# Side-chain swaps in a minibinder for an IrrE-like protein

How can a small helical protein fit a surface where aromatic rings lie among charged side chains and exposed backbone? Nonpolar groups favor burial, while polar groups need new partners if they give up water. This site on an IrrE N-terminal-like domain-containing protein from Actinomycetes poses that problem for a 65-residue minibinder. All structures and outcomes here are predictions from computed models of the interface, not measurements.

Target sequence: MTRFNPWHYLRTHHPHLKVDFVDLGRIGCVGRWTHNGIQLDRTCNQRERRVGLTHELCHVESGPMPLDARTAIFEERAIELRTAQLLITVEQLAPALIENDQRIDDNTAEALWVTLPVLKTRLERLTPEEHAYIQRRIASTN

Starting binder: MDLERGKFTLALGKRFFDTYEGSDNAYGEAYVHYQKLQTSAEDGDAEKAAYYADELEYEIKKALS

Here is the predicted structure of the unmutated complex.
Amino acid sequence: MTRFNPWHYLRTHHPHLKVDFVDLGRIGCVGRWTHNGIQLDRTCNQRERRVGLTHELCHVESGPMPLDARTAIFEERAIELRTAQLLITVEQLAPALIENDQRIDDNTAEALWVTLPVLKTRLERLTPEEHAYIQRRIASTN
Amino acid sequence: MDLERGKFTLALGKRFFDTYEGSDNAYGEAYVHYQKLQTSAEDGDAEKAAYYADELEYEIKKALS
């Protein structure tokens, strides 16, 4: 099963968008999108980098964040959902849950090559159709 | 002048990115150096281009080892 590769996506769809590894520890973020391109925290592990780059790419495709704080909060939540959906398909999610006894923990997140918050977002915001698919897959394993 | 080496190393990078199925981190480390090599070559900065060509080759070798 082929996982989404945000670096491959970057190269294919945004070849002129620069990315750099910098120390973002004092700012307290994993990544950010600036006028000079995307910056990723160089101390992040592989899963955090994958999530962070995907998240910033979703921002790039959605355009600059609105100045209105309320609208920005809704847009950020939409970005978080898109990020989780890109990184975890339902066809990937079901086997990972089965193999980890349906635990929603770091082991399950690692099996999907994401962070635990991304896994939680994906599960909390499943469509009814996605939920039914997962339930069918889990039932067929028993 | 190492313009031919820079072009060769960029072509090597493109082949790596098209075929590599290993870790995203290794892919990303190589790609950042690839972008810097492109920029250095476009700017005509031979010293930086040689440096980033070496770095890109190192990352590719490390990823494939």

The binder meets the target through helices 1 and 2. Each variant is made from and compared with the reference, the best design so far, beginning with the starting binder.

1. What happens when Ser23Gln in the binder's loop is paired with Val32Phe in helix 2? The variant underperforms the reference in silico by a wide margin. Ser23 only grazes target Gln46 and Trp113, whereas Val32 nestles against target Trp7 and Phe21. A phenyl ring may be too bulky for valine's place, but the variant has no reliable bound model, and neither swap is tested alone.

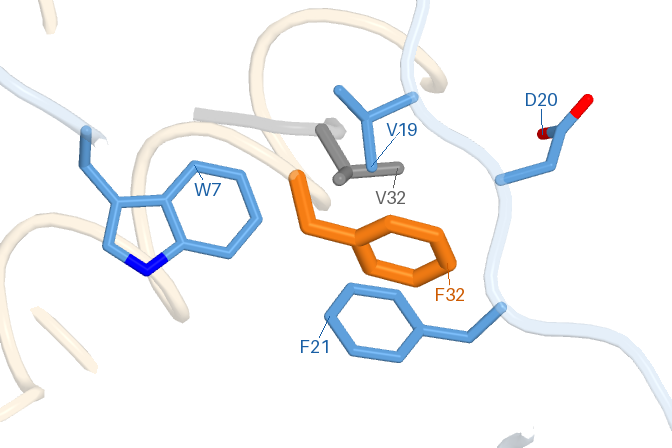
Val32Phe is shown with the old side chain in gray, the new one in orange, and target Trp7, Val19, Asp20 and Phe21 in blue. In every panel, a dashed line is a polar contact in that particular model; only those that persist from model to model count as bonds in the text.

2. How does the binder fare with Ser23Glu and Asp24Thr, which move a negative charge from helix 2 into the loop? It underperforms in silico. Asp24 forms a salt bridge with target Arg50, which neutral threonine cannot reproduce. Glutamate at the peripheral position 23 apparently fails to compensate, although the new contacts are too uncertain to describe.

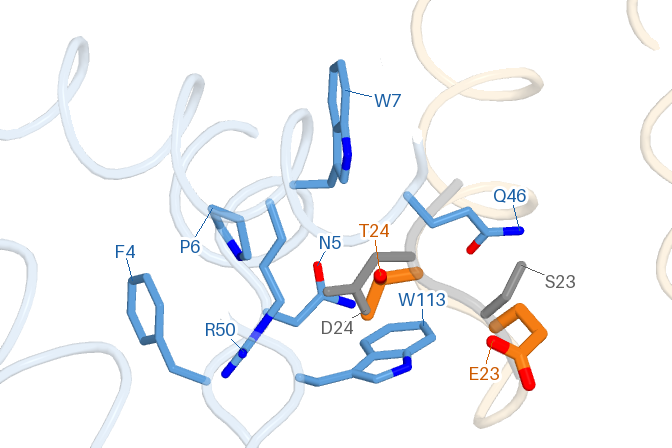
Asp24Thr and Ser23Glu appear with target residues including Asn5, Gln46, Arg50 and Trp113.

3. What follows from Lys14Glu in helix 1 together with Tyr27Ser in helix 2? In silico, the pair greatly underperforms the reference. Lys14 brushes target Arg11, and Tyr27 rests against target Trp7 and His8. No dependable placement emerges for the variant. Serine cannot cover the surface that a ring does, which is a plausible cause, though the charge reversal may also contribute.

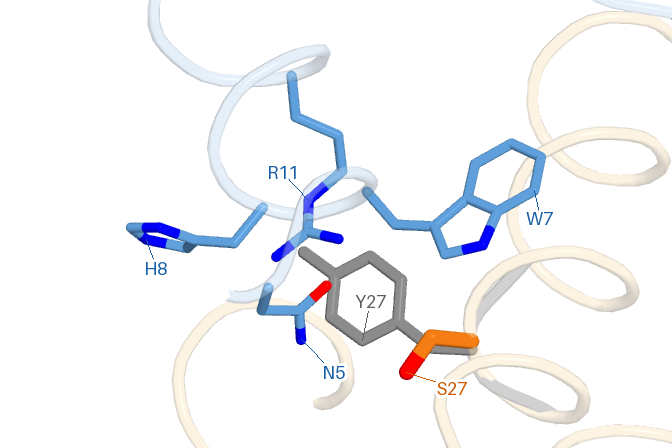
Tyr27Ser is drawn beside target Asn5, Trp7, His8 and Arg11.

4. Where do Phe17Asp in helix 1 and Gly28Phe in helix 2 leave the design? It underperforms heavily in silico. Phe17 lies against target Arg11, while Gly28 sits just within reach of target Trp7 and Phe21. One swap removes a broad packing surface, and the other adds bulk where there may be no room. Either could explain why the complex cannot be modeled with confidence.

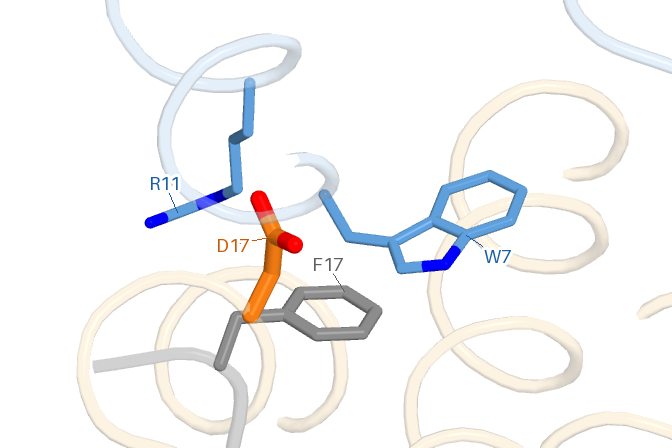
Phe17Asp is shown near target Trp7 and Arg11, with the variant laid onto the earlier design's pose.

5. What is the effect of Ser23Asp in the loop and Asn25Asp in helix 2? The variant roughly matches the reference in silico, and neither swap is kept. Asn25 touches target Gln46 and hydrogen-bonds to target Arg49. Asp25 keeps that packing, adds a hydrogen bond to Gln46 and forms a salt bridge with Arg49. Binder Asp23 merely skims Gln46, while binder Asp24 gains a salt bridge to target Arg3. The cost of taking water away from these charges may offset the new pairings.

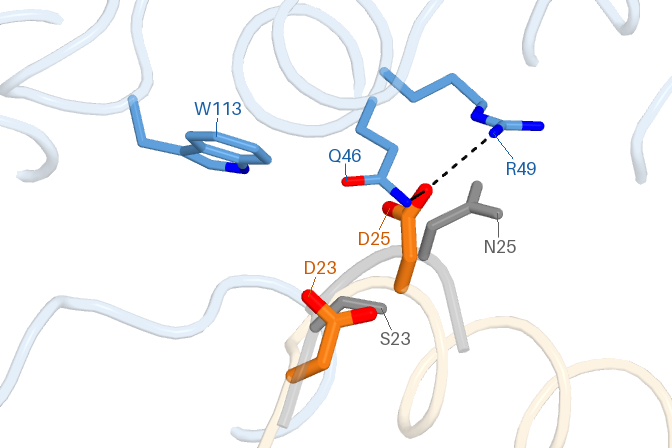
Asn25Asp and Ser23Asp are drawn with target Gln46, Arg49 and Trp113.

6. How does the design respond to Lys14Asp in helix 1 plus Tyr31Glu in helix 2? It underperforms sharply in silico. Lys14 has only a glancing contact with target Arg11, but Tyr31 lies across target Trp7, Leu10 and Arg11. A carboxylate probably suits that partly nonpolar patch poorly. With two swaps and no trustworthy bound structure, the cause remains an inference.

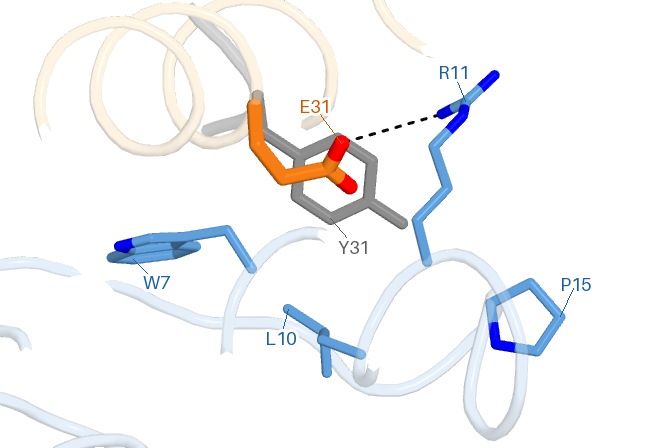
Tyr31Glu appears among target Trp7, Leu10, Arg11 and Pro15.

7. What does Lys14Asn in helix 1 do by itself? It outperforms the reference in silico and is carried forward. Where lysine hardly meets target Arg11, asparagine makes a hydrogen bond to it, and binder Asp24 also gains packing against target Asn5. The likely benefit is that a neutral hydrogen-bond acceptor replaces a positive charge beside a positive arginine.

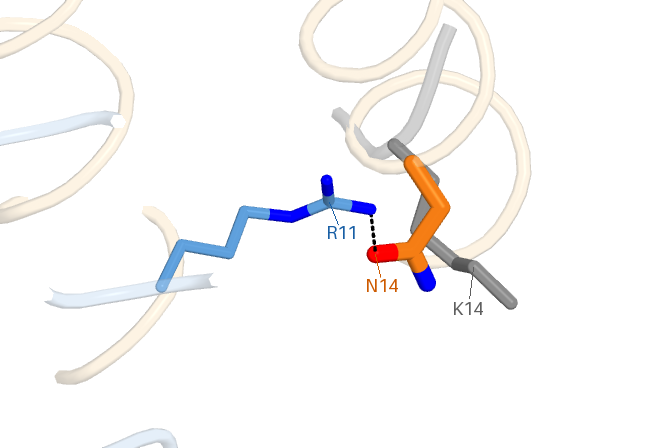
Lys14Asn is shown with target Arg11.

8. What comes of combining Asp18Glu in helix 1 with Tyr27Ile in helix 2? The combination underperforms the new reference by a large margin in silico. Asp18 forms a salt bridge with target Arg11, and Tyr27 covers target Trp7 and His8, but the variant's contacts cannot be assigned reliably. Branched isoleucine may be a poor substitute for a flat ring, or the longer acid may misplace its charge.

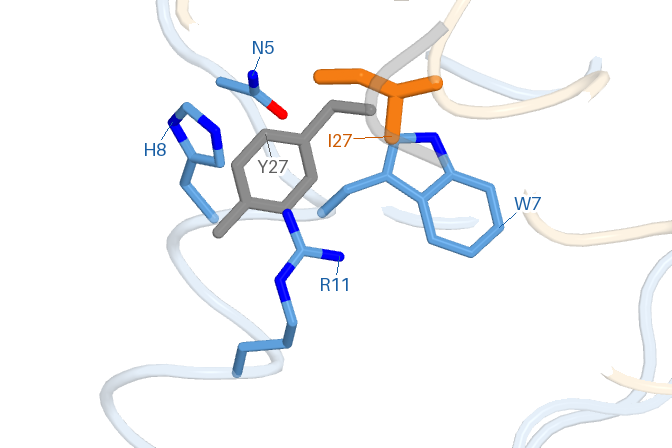
Tyr27Ile is drawn with target Asn5, Trp7, His8 and Arg11.

9. How does Tyr31Phe, which removes a hydroxyl group from helix 2, compare with the reference? In silico it underperforms severely. Phenylalanine lies against target Leu10 and Arg11 just as tyrosine does, so the contacts do not explain the result. Because this swap stands alone, it suggests that the hydroxyl matters, though its role is unclear.

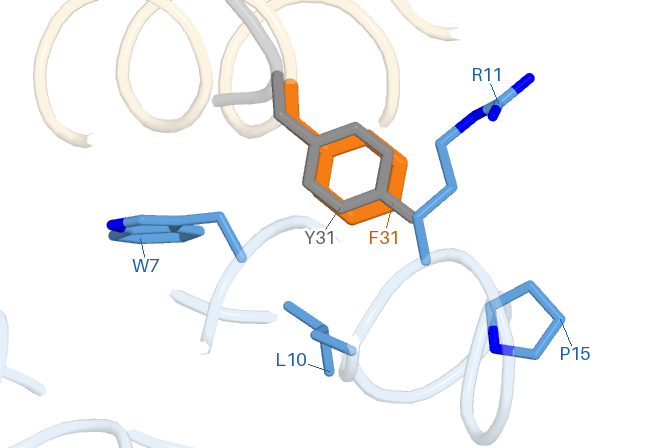
Tyr31Phe appears beside target Trp7, Leu10, Arg11 and Pro15.

10. What happens with Tyr27Asp alone in helix 2? This variant greatly underperforms in silico. The ring that meets target Trp7 and His8 gives way to a short, charged side chain, and no convincing bound arrangement is found. Here the loss can be assigned to position 27. Together with the serine and isoleucine variants, it suggests that this patch prefers a broad aromatic face.

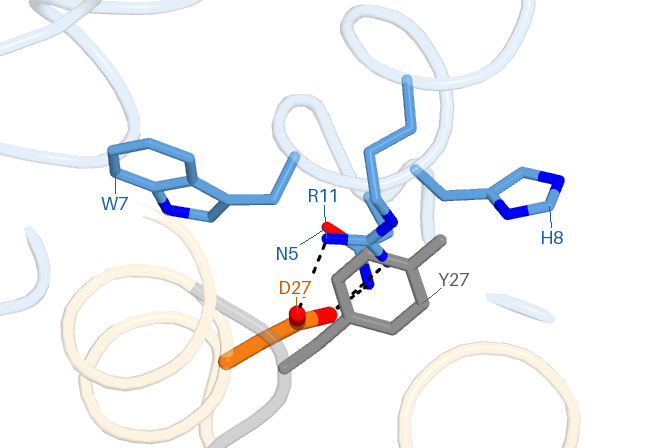
Tyr27Asp is shown near target Asn5, Trp7, His8 and Arg11.

11. How do Phe8Ser in helix 1 and Glu29Ile in helix 2 perform together? They outperform the reference in silico, and both join Asn14 in the design. Binder position 8 has no lasting target contact before or after. Glu29 has a salt bridge with target Arg49, which Ile29 only brushes. The contacts offer no clear reason for the gain, and neither swap can be credited alone, but this salt bridge appears dispensable.

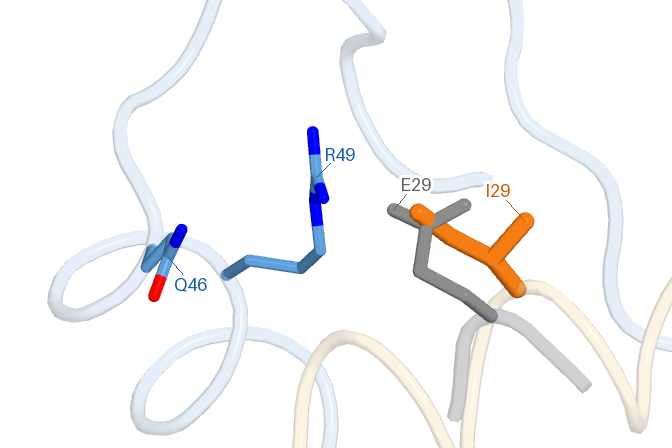
Glu29Ile is drawn with target Gln46 and Arg49.

12. What does Tyr20Trp in the binder's loop change? The variant performs about level with the reference in silico and is not kept. Neither ring makes steady contact with the target, which may explain the tolerance. Binder Tyr27 gains a hydrogen bond to target His8 without an evident advantage.

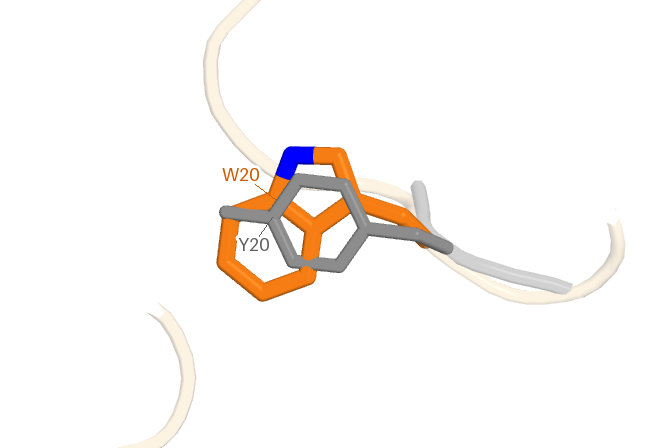
Tyr20Trp is shown with no target residue close enough to be drawn.

13. What results from lengthening two amides, with Asn14Gln in helix 1 and Asn25Gln in helix 2? The variant strongly underperforms in silico. Gln14 preserves the hydrogen bond to target Arg11. Gln25 stays against target Gln46 but loses the hydrogen bond to target Arg49. That makes position 25 the likelier cause, although a cost at position 14 cannot be excluded.

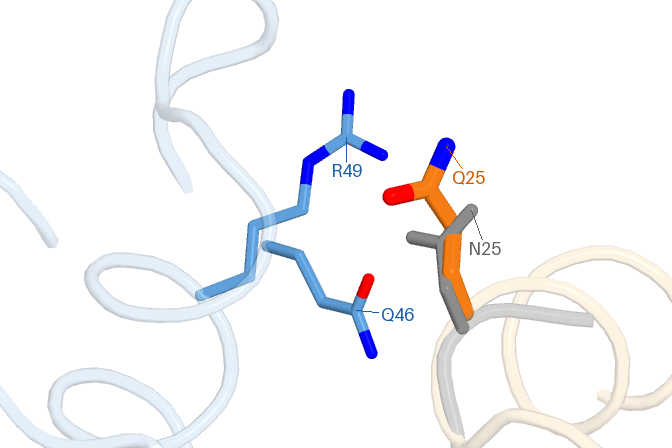
Asn25Gln appears with target Gln46 and Arg49.

14. How does the binder do with Phe17Ala in helix 1 and Val32Ala in helix 2? By a wide margin, it underperforms in silico. Phe17 leans on target Arg11, and Val32 fits against target Trp7 and Phe21. Alanine's methyl group probably leaves a gap at one or both places, though there is no secure model of the variant in which to check this.

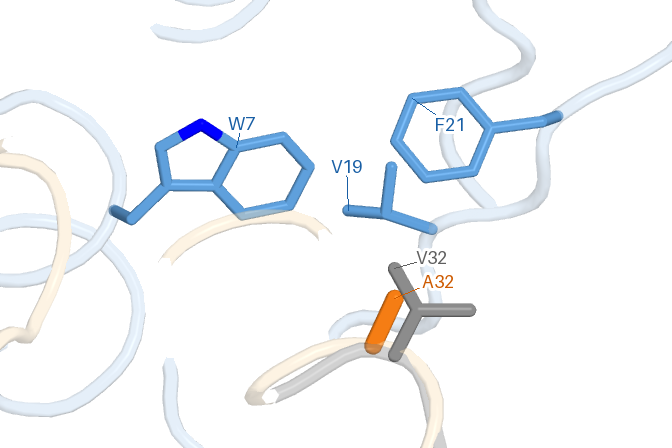
Val32Ala is shown near target Trp7, Val19 and Phe21, with the variant laid onto the earlier design's pose.

15. What about Gly28Phe and Val32Phe, one turn apart on helix 2? Together they underperform heavily in silico. Gly28 lightly touches target Trp7, and Val32 contacts both that ring and target Phe21. The variant cannot be placed with confidence, perhaps because the added rings hold the helix away from the target. Every variant with either swap fares similarly, though none isolates it.

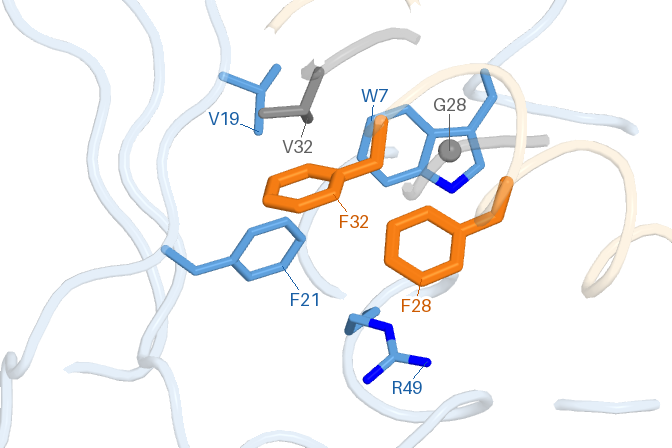
Gly28Phe and Val32Phe are drawn with target Trp7, Val19, Phe21 and Arg49.

16. Where does a variant with Asn14Ser in helix 1 and Gln35Lys in helix 2 stand? It underperforms the reference sharply in silico. Ser14 loses the hydrogen bond to target Arg11 and scarcely reaches it. Gln35 hydrogen-bonds to the backbone of target Leu17 and Val19, whereas Lys35 bonds to the backbone of target Pro15. Binder Thr39 also loses its hydrogen bond to target Lys18, while binder Tyr31 gains packing against target Trp7 and Val19. An amide both donates and accepts hydrogen bonds, so it may suit this strand edge better than lysine, which only donates. Both swaps could contribute to the loss.

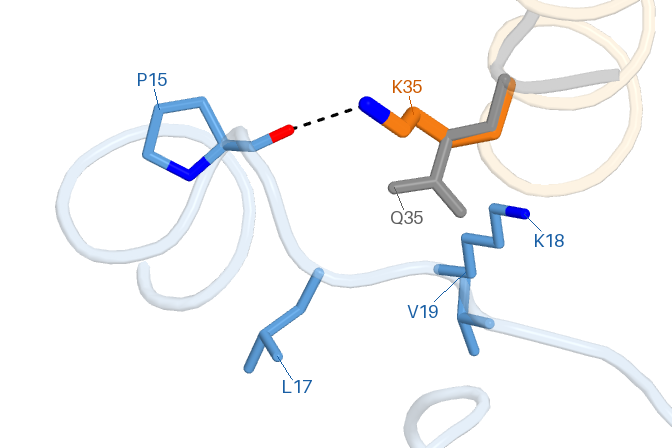
Gln35Lys appears alongside target Pro15, Leu17, Lys18 and Val19.

17. What is the effect of Arg15Lys in helix 1 with Asn25Glu in helix 2? The pair outperforms the reference in silico, and both swaps are kept. Binder position 15 has no persistent target contact in either form. Glu25 stays against target Gln46 and replaces the hydrogen bond to target Arg49 with a salt bridge, while binder Ile29 now settles against target Phe21. Given the Asp25 and Gln25 variants, charge and reach may matter together, although each comparison includes a second swap.

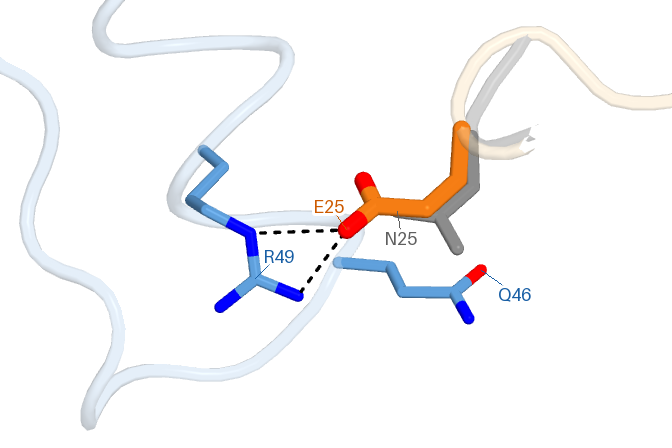
Asn25Glu is shown with target Gln46 and Arg49.

The best design overall is variant 17, which carries Phe8Ser, Lys14Asn, Arg15Lys, Asn25Glu and Glu29Ile. It far outperforms the starting binder in silico, and its interface is predicted with confidence.

Final binder: MDLERGKSTLALGNKFFDTYEGSDEAYGIAYVHYQKLQTSAEDGDAEKAAYYADELEYEIKKALS

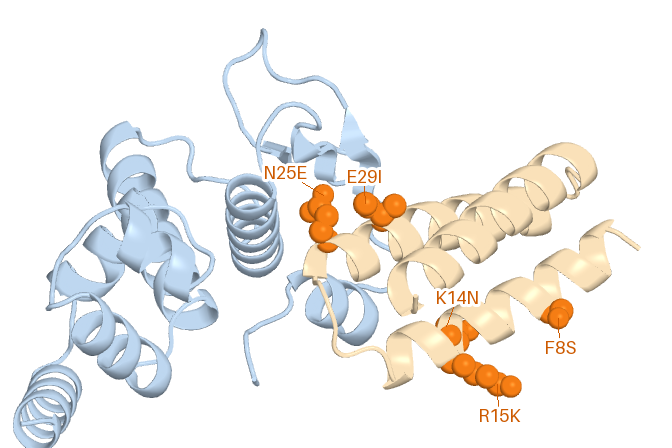
The whole final complex is shown with the target in pale blue, the binder in pale orange, and side chains that differ from the start as orange spheres.

What does this target want from a binder? The predictions favor a closely fitted face on helix 2, with Tyr27 against target Trp7 and His8, Tyr31 against target Leu10 and Arg11, and Val32 against target Trp7 and Phe21. Binder Gly28 probably allows a close approach, and Ile29 adds nonpolar contact with target Phe21. Single swaps support the two tyrosines, while the evidence for the other three positions comes from paired swaps.

Around that face, the models favor polar groups of suitable length and charge. Target Arg11 is met by a neutral amide at binder position 14, a ring at 17 and an aspartate at 18. Binder Asp24 and Glu25 pair with target Arg50 and Arg49, respectively. Along the target's strand and the adjoining loop, binder Gln35 bonds to the backbone, Lys36 pairs with target Asp20 and Thr39 bonds to target Lys18, although positions 36 and 39 are never varied.

The predictions argue against replacing binder Tyr27 or Tyr31, adding rings at 28 or 32, trimming 17 and 32 to alanine, or giving up the acid at 24 or the amide at 35. They also give no reason to add salt bridges for their own sake, since a design can gain them without improving and can improve while losing one.